The surface this nanobody covers on its target, a DUF7355 domain-containing protein, is a stretch of strands bordered by loops and helices. The strands mix hydrophobic side chains with polar and charged ones, and one loop carries acidic residues.

Here is the target: MFPTYSEIVKVVFSQIVSDYLYESVDVSTELKVHGRLSAILEIMFPDAVDAITVQLTPGAAFAIVPFKIDNRILAISCKMDFQKQTVVVEAI

And here is the starting nanobody: QVQLQESGGGLVQPGGSLRLSCAASGFTFSLYGMYWVRQAPEKGLEWVSTISYDGSKTYYKDSVKGRFTVSRDNAKNTLYLQMNSLKPEDAAQYYCARYMFDPDLWIAYLYRGQGTQVTVSS

Predicted complex (target, then binder):
């Protein structure tokens, strides 16, 4: 069974964010997460759009990964709760 | 608080040009990819263009490619859409937008400004 876009994005997001769980919630950390996520997804998905959104709060990390499919933008949102370390992924 | 304010719309003849602007505030503009979307009467929201956070990559709906140019000035917190060779089908309310996350509601969504009207008359 081939992995879906959502399953792959979930794994990549989870691995990257896990490296920063105990870092400061600031612009520098957001840029590092953004850069690593963007680089990996650009390699893995030709349809990915380099307009990823990353947002960190004290309790959670979020990413939005847009894809250009036909003439539309379809986005996958990722959310990780730092306390539970659970990740939720959904198309939006 | 995140704010996006579009301007530069108006009435133009077919084949004419307009330049839209979007003033951004309340967030670090240079960290976010930005979107232009539009909505014609009784139609859904339609994606038009996307630009990467640093402006190095741009993306367009096929029907506007070659006629529209998206750009940004991160020093001025401003997004632009240059629209050339306008057609009647381009008439719409145009919005600049970015994705946001609401941590209280645990939802992600596309946030847009109030929009600016583009009218193309024969």
């Amino acid at each position: 069974m081939f992995p879906t876009y959502s399953e792959i994005v979930k794994v990549v997001f989870s691995q990257i964010v896990s490296d920063y769980l105990y870092e400061s919630v600031d612009v520098s950390t957001e840029l590092k997460v953004h850069g690593r996520l963007s680089a990996i997804l650009e390699i893995m998905f030709p349809d990915a759009v380099d307009a990823i959104t990353v947002q960190l709060t004290p309790g959670a990390a979020f990413a939005i990964v847009p894809f250009k499919i036909d003439n539309r933008i379809l986005a996958i949102s990722c959310k990780m709760d730092f306390q539970k370390q659970t990740v939720v992924v959904e198309a939006i | 608080q995140v704010q996006l304010q579009e301007s530069g719309g108006g009435l133009v003849q077919p084949g004419g040009s307009l330049r839209l602007s979007c003033a951004a505030s309340g967030f670090t503009f240079s960290l976010y990819g930005m979107y232009w979307v539009r909505q014609a009467p009784e139609k859904g929201l339609e994606w038009v263009s996307t630009i990467s956070y640093d402006g190095s990559k741009t993306y367009y709906k096929d029907s506007v490619k070659g006629r529209f140019t998206v750009s940004r000035d991160n020093a001025k917190n401003t997004l632009y859409l240059q629209m050339n060779s306008l057609k009647p089908e381009d008439a719409a309310q145009y919005y600049c937008a970015r994705y946001m996350f609401d941590p209280d509601l645990w939802i992600a969504y596309l946030y847009r400004g109030q929009g600016t009207q583009v009218t193309v008359s024969s």

Every structure we discuss is a computed model, and every outcome is a prediction drawn from such models rather than a measurement. Numbering runs sequentially along each chain, with no antibody scheme. Each round mutates the running best, which at first is the starting nanobody.

## Round 1: CDR1 and CDR3

We begin with G33A and I107K, and the pair scores below the running best. In CDR1, glycine only grazes target A51, whereas alanine rests against it, but binder Y35 loses its hydrogen bond to that residue's backbone. In CDR3, isoleucine hardly reaches target K79, and lysine merely brushes target K79 and E90. The lost hydrogen bond may outweigh the added packing, though we cannot separate the two mutations.

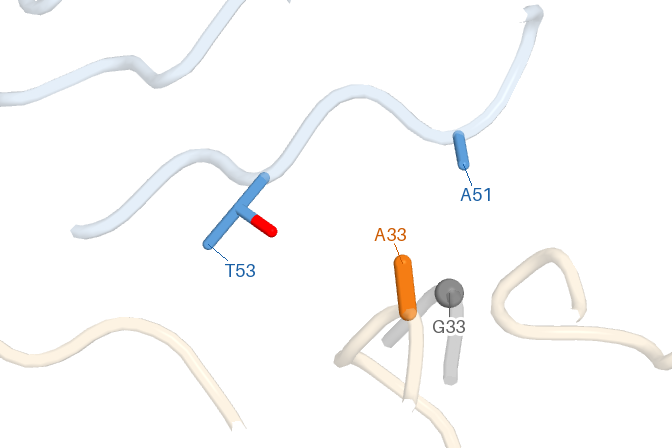
G33A beside target A51 and T53, with the old side chain gray, the new one orange and target residues blue. In every panel, a dashed line is a polar contact in that particular model; the text goes by what most predictions agree on, which may be fewer bonds.

## Round 2: CDR2 at the acidic loop

K57D with Y59W is predicted to weaken binding greatly. Binder K57 forms salt bridges with target E42 and D50, while Y59 lies against target V49 and hydrogen-bonds to the backbone of target D50. The variant has no reliable placement, so its contacts are unknown. Putting aspartate beside acidic partners plausibly turns attraction into repulsion, and the bulkier tryptophan may contribute.

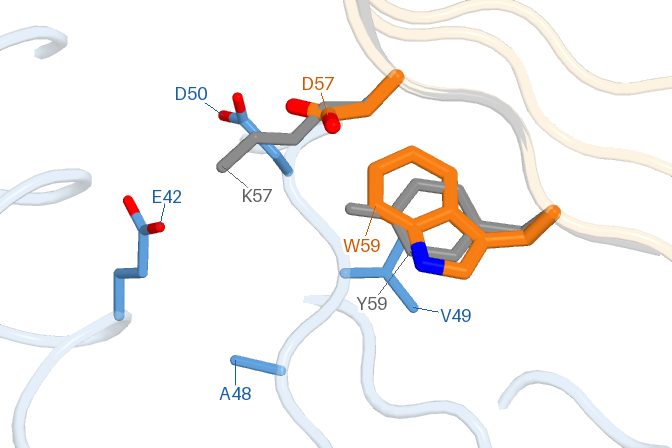
K57D and Y59W, overlaid on the earlier pose, near target E42, V49 and D50.

## Round 3: Positions 35 and 50

Next come Y35H in CDR1 and T50A in CDR2, which the calculation disfavors. Tyrosine contacts target I73 and hydrogen-bonds to the backbone of target A51; the shorter histidine meets target P66 instead. Alanine keeps little of threonine's contact with target V49, and the binder's framework W47 loses its packing against target N71 and R72. The smaller side chains seem to leave this region looser.

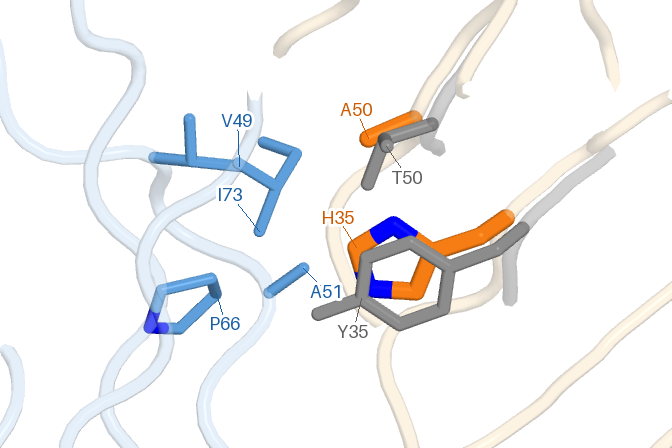
Y35H and T50A with target V49, A51, P66 and I73.

## Round 4: Two tyrosines

With Y53L and Y99V, the modelled interface deteriorates sharply. In the running best, Y53 of CDR2 leans on the target's helical H34, and Y99 of CDR3 covers a hydrophobic patch formed by target I64, A75 and I92. The replacements are hydrophobic too, but may lack the reach of a ring. Without a dependable model of the new complex, that remains an inference.

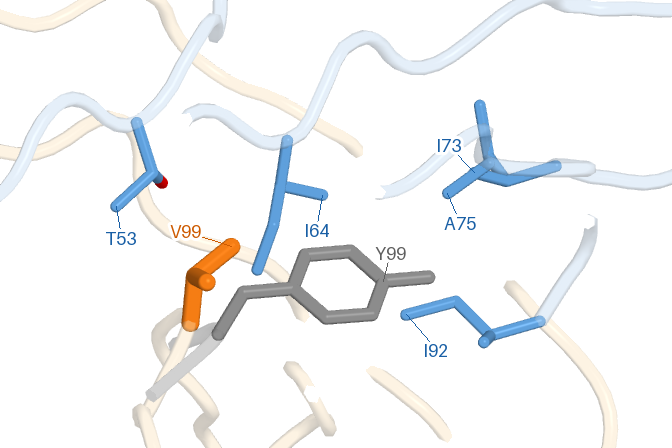
Y99V, superimposed on the earlier pose, near target I64, A75 and I92.

## Round 5: Exchanging CDR3 rings

Y99W and W106Y together score far below the running best. The original W106 contacts target A60, K79, M80 and D81, with a backbone hydrogen bond to K79. The exchange shrinks that ring and enlarges the one over the hydrophobic patch. Where the new rings would sit is uncertain, but keeping both positions aromatic is evidently not enough.

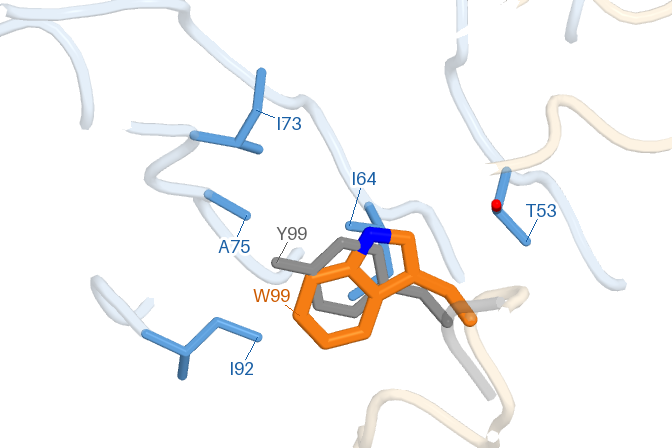
Y99W with target T53, I64, I73, A75 and I92.

## Round 6: Serine and aspartate

We turn to Y99S with I107D, a pair strongly disfavored by the calculation. No clear binding arrangement emerges, so we reason from the old contacts. Serine offers little to cover target I64, A75 and I92. Aspartate might pair with target K79, which isoleucine only skims, but the target's acidic E90 is also nearby.

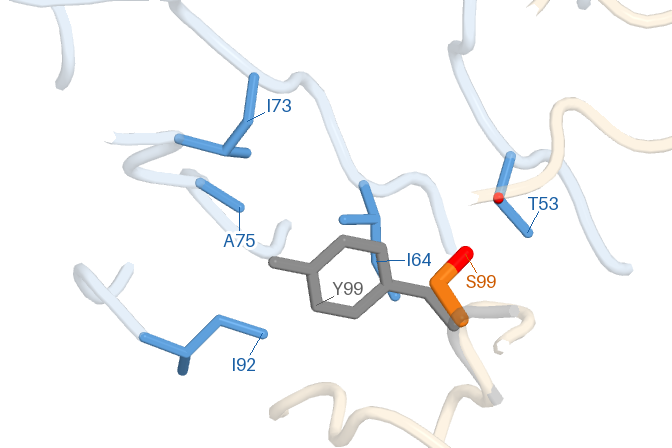
Y99S, placed on the earlier pose, beside target I64, A75 and I92.

## Round 7: Positions 33 and 101

G33A returns alongside F101L, and predicted binding weakens greatly. In CDR3, F101 sits against target F62 and K79, where a flat ring suits both an aromatic neighbour and lysine's hydrocarbon stem. Leucine may fit less well, although the variant's contacts are unresolved and alanine could share the blame.

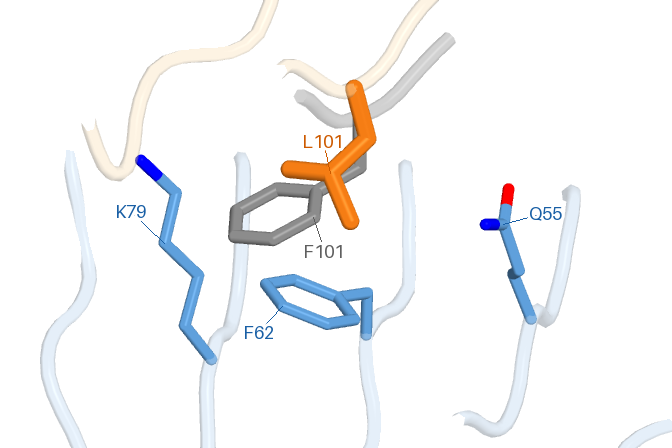
F101L near target Q55, F62 and K79.

## Round 8: A ring at position 33

Pairing G33F with F101L also scores far below the running best. A large ring replaces a glycine lying close to target A51, while the ring against target F62 is again removed. Crowding and lost packing are both plausible, but the model is too uncertain to distinguish them.

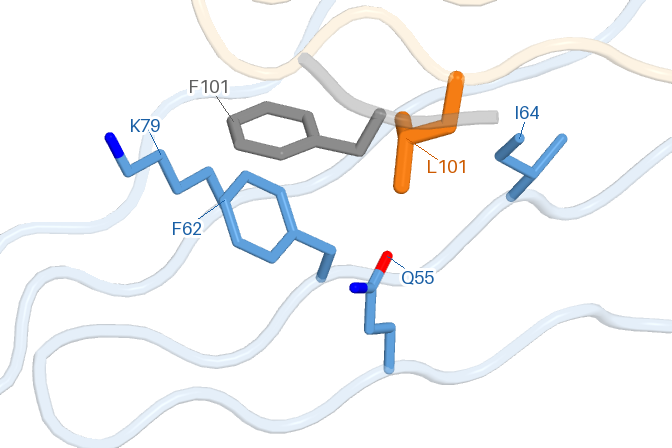
F101L among target Q55, F62, I64 and K79.

## Round 9: Threonine and glutamate

Y99T and I107E make the modelled interface deteriorate severely, leaving no trustworthy complex. As in round 6, a small polar residue replaces the tyrosine on the target's hydrophobic patch, and an acid replaces the isoleucine near target K79. Either could be costly.

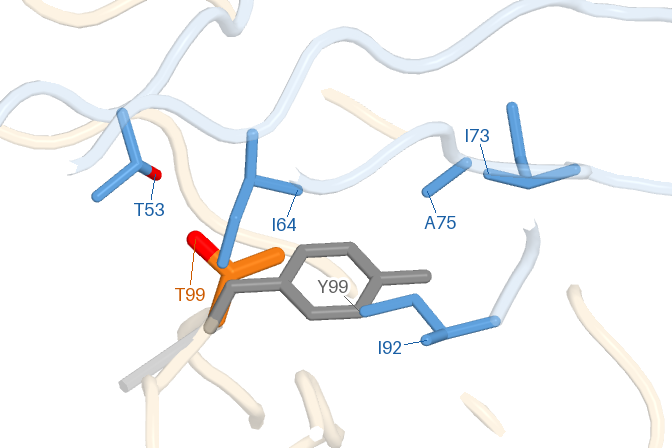
Y99T, overlaid on the earlier pose, with target I64, A75 and I92.

## Round 10: Positions 101 and 106

F101L combined with W106F is heavily disfavored by the calculation. Both original rings touch target K79, and both replacements are smaller, so CDR3 may lose too much packing at once. We have no credible new contacts to check. F101L has now fared badly with different partners, which makes it suspect without isolating it.

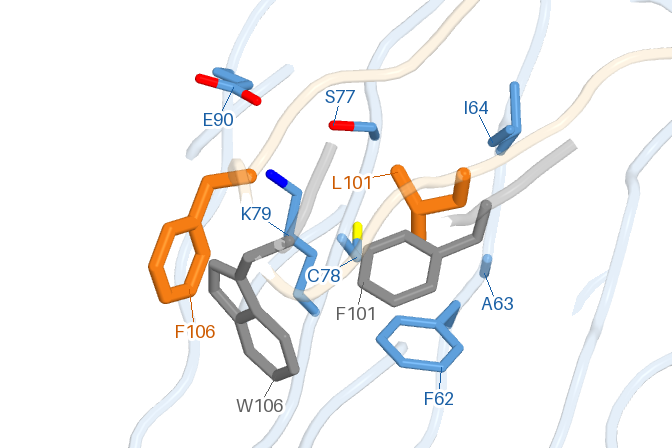
F101L and W106F, superimposed on the earlier pose, near target F62, S77, K79 and E90.

## Round 11: Positions 31 and 106

For L31Y with W106F, the prediction is much weaker binding. The binder's L31, in CDR1, nestles against the target's helical V27 and L31, a natural match of aliphatic side chains. Tyrosine may be too large or polar there, but the variant cannot be placed with confidence, and it also alters the ring beside target K79.

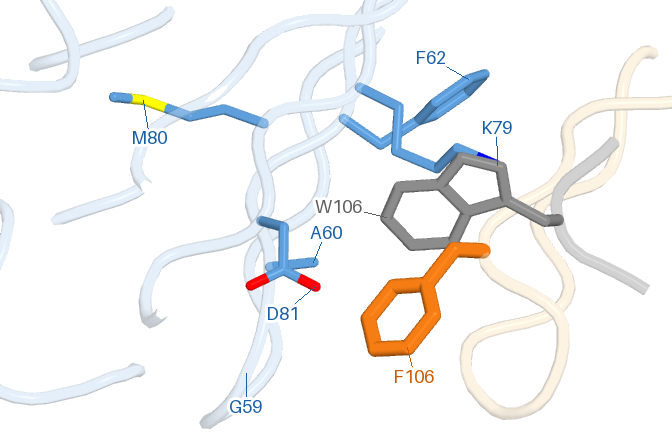
W106F with target A60, K79, M80 and D81.

## Round 12: Neighbours in CDR3

Now W106F comes with I107P, and the design scores above the running best. Where tryptophan lies on target A60 and K79 through D81, phenylalanine lies across target S77, C78, K79, V88, V89 and E90. Proline rests on target E90 and I92, whereas isoleucine made hardly any contact.

The changes spread. Binder Y32 gains a hydrogen bond to target Q55, and the backbone of G33 gains one to target T53. Binder F101 trades target K79 for T53, and Y35 loses its bond to target A51, so that bond, also lost in round 1, appears dispensable.

Since W106F also occurs in two poor variants, its context seems to matter. Proline restricts the backbone and may shape the loop so that phenylalanine fits the strands, but neither mutation is tested alone. We carry both forward.

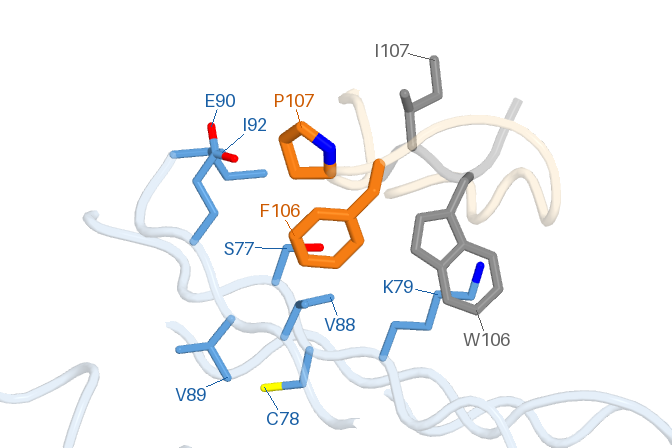
W106F and I107P with target S77, K79, V88, E90 and I92.

## Round 13: Two phenylalanines

F101D and F106S score far below the new running best. Binder F101 now contacts target T53, Q55, F62, A63 and I64, while F106 spans the strands we just described. Replacing both rings with small polar groups, one of them charged, probably strips away much of that packing, and no convincing complex remains.

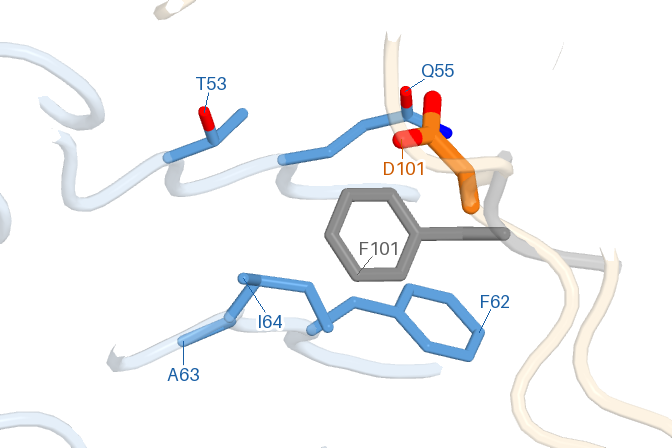
F101D, placed on the earlier pose, near target Q55, F62 and I64.

## Round 14: Positions 33 and 53

G33L with Y53H is predicted to weaken binding drastically, and the binder's position becomes uncertain. Glycine's backbone hydrogen bond to target T53 needs a close approach, which leucine could obstruct. Histidine also offers target H34 a smaller, more polar ring than tyrosine does.

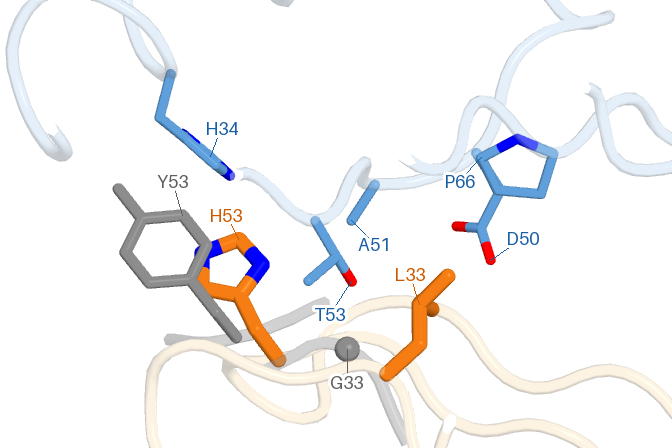
G33L and Y53H with target H34, A51 and T53.

## Round 15: Positions 59 and 109

With Y59L and Y109F, the modelled interface improves. In CDR2, leucine gives up tyrosine's hydrogen bond to the backbone of target D50, but keeps contact with target V49 and D50 and adds A48. Binder T50 gains a hydrogen bond to target D50 and packing against target I73. Meanwhile, binder Y35 leaves target I73, and F101 leaves target T53.

Position 109 in CDR3 has no persistent target contact before or after. A better fit of CDR2 against the loop is therefore the likelier explanation, though an indirect effect of Y109F is possible. Both mutations join the running best.

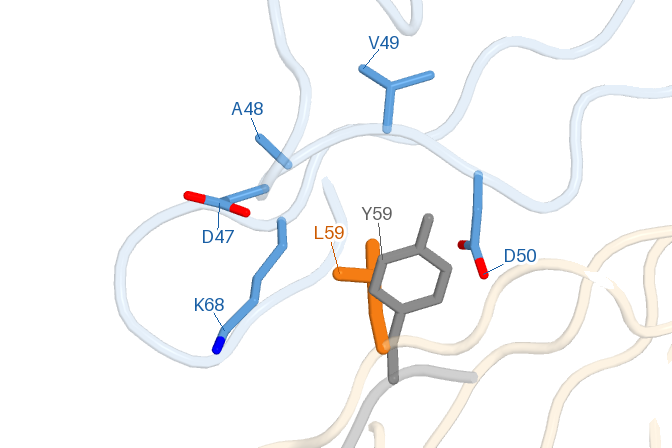
Y59L beside target A48, V49 and D50.

## Round 16: Tryptophan and aspartate

Y99W plus P107D is strongly disfavored by the calculation, which yields no settled arrangement. Tryptophan may fit target I64, A75 and I92 less well than tyrosine, consistent with round 5. Aspartate removes proline's backbone constraint and could be repelled by target E90, against which proline rests.

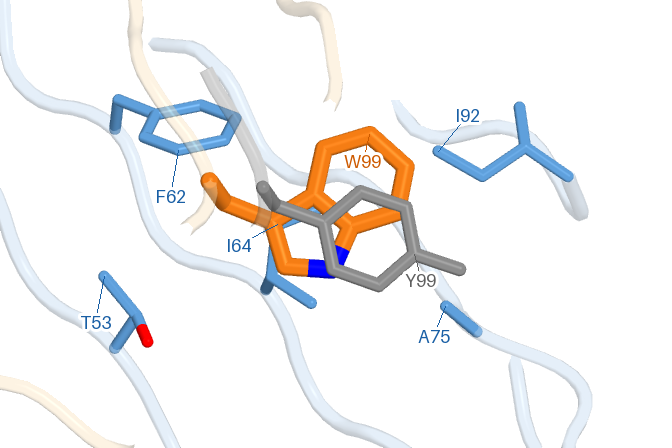
Y99W among target F62, I64, A75 and I92.

## Round 17: Two prolines

P103I and P107L together score far below the running best. The backbone of binder P103 accepts a hydrogen bond from target K79, and P107 contacts target E90 and I92. We cannot say which contacts survive. Both replacements are hydrophobic, so added bulk or a more flexible CDR3 may be responsible.

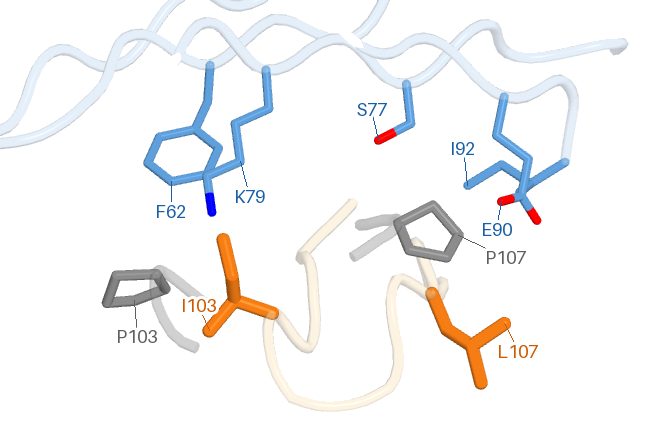
P103I and P107L, overlaid on the earlier pose, near target K79, E90 and I92.

## What this target wants

The best design overall carries Y59L, W106F, I107P and Y109F. It scores far above the starting nanobody, and its interface is predicted with confidence.

Here is its sequence: QVQLQESGGGLVQPGGSLRLSCAASGFTFSLYGMYWVRQAPEKGLEWVSTISYDGSKTLYKDSVKGRFTVSRDNAKNTLYLQMNSLKPEDAAQYYCARYMFDPDLFPAFLYRGQGTQVTVSS

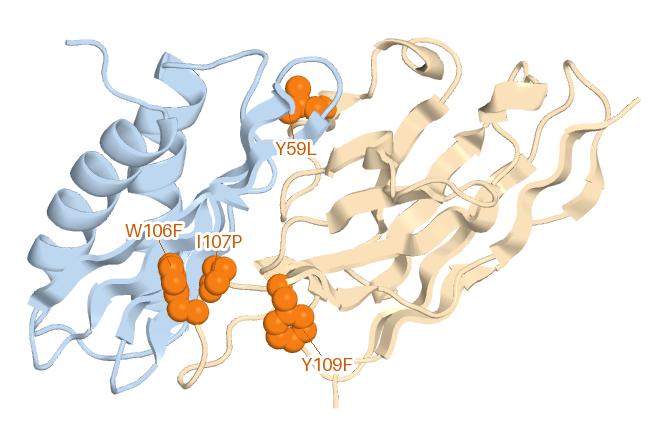
The whole final complex, with the target pale blue, the binder pale orange and side chains that differ from the start as orange spheres.

The predictions favor a CDR3 that lays rings across the target's strands: tyrosine at 99 over target I64, A75 and I92, phenylalanine at 101 against target F62, and phenylalanine at 106 paired with proline at 107 near target E90. Proline at 103 may help hold that shape.

Around this core, they favor leucine at 31 and tyrosine at 53 against helical residues, glycine at 33 for a close approach, and tyrosine at 35. Along the acidic loop, the preferred binder has threonine at 50, lysine at 57 and leucine at 59. Its framework contributes untested contacts too, with W47 against target K68 and N71 through I73, and D62 in a salt bridge with target K68.

Because the mutations all come in pairs, these individual preferences are inferences. With that caution, the predictions argue against acids at 57 or 107, bulk at 33, small or polar substitutes for the CDR3 rings, and tryptophan at 99.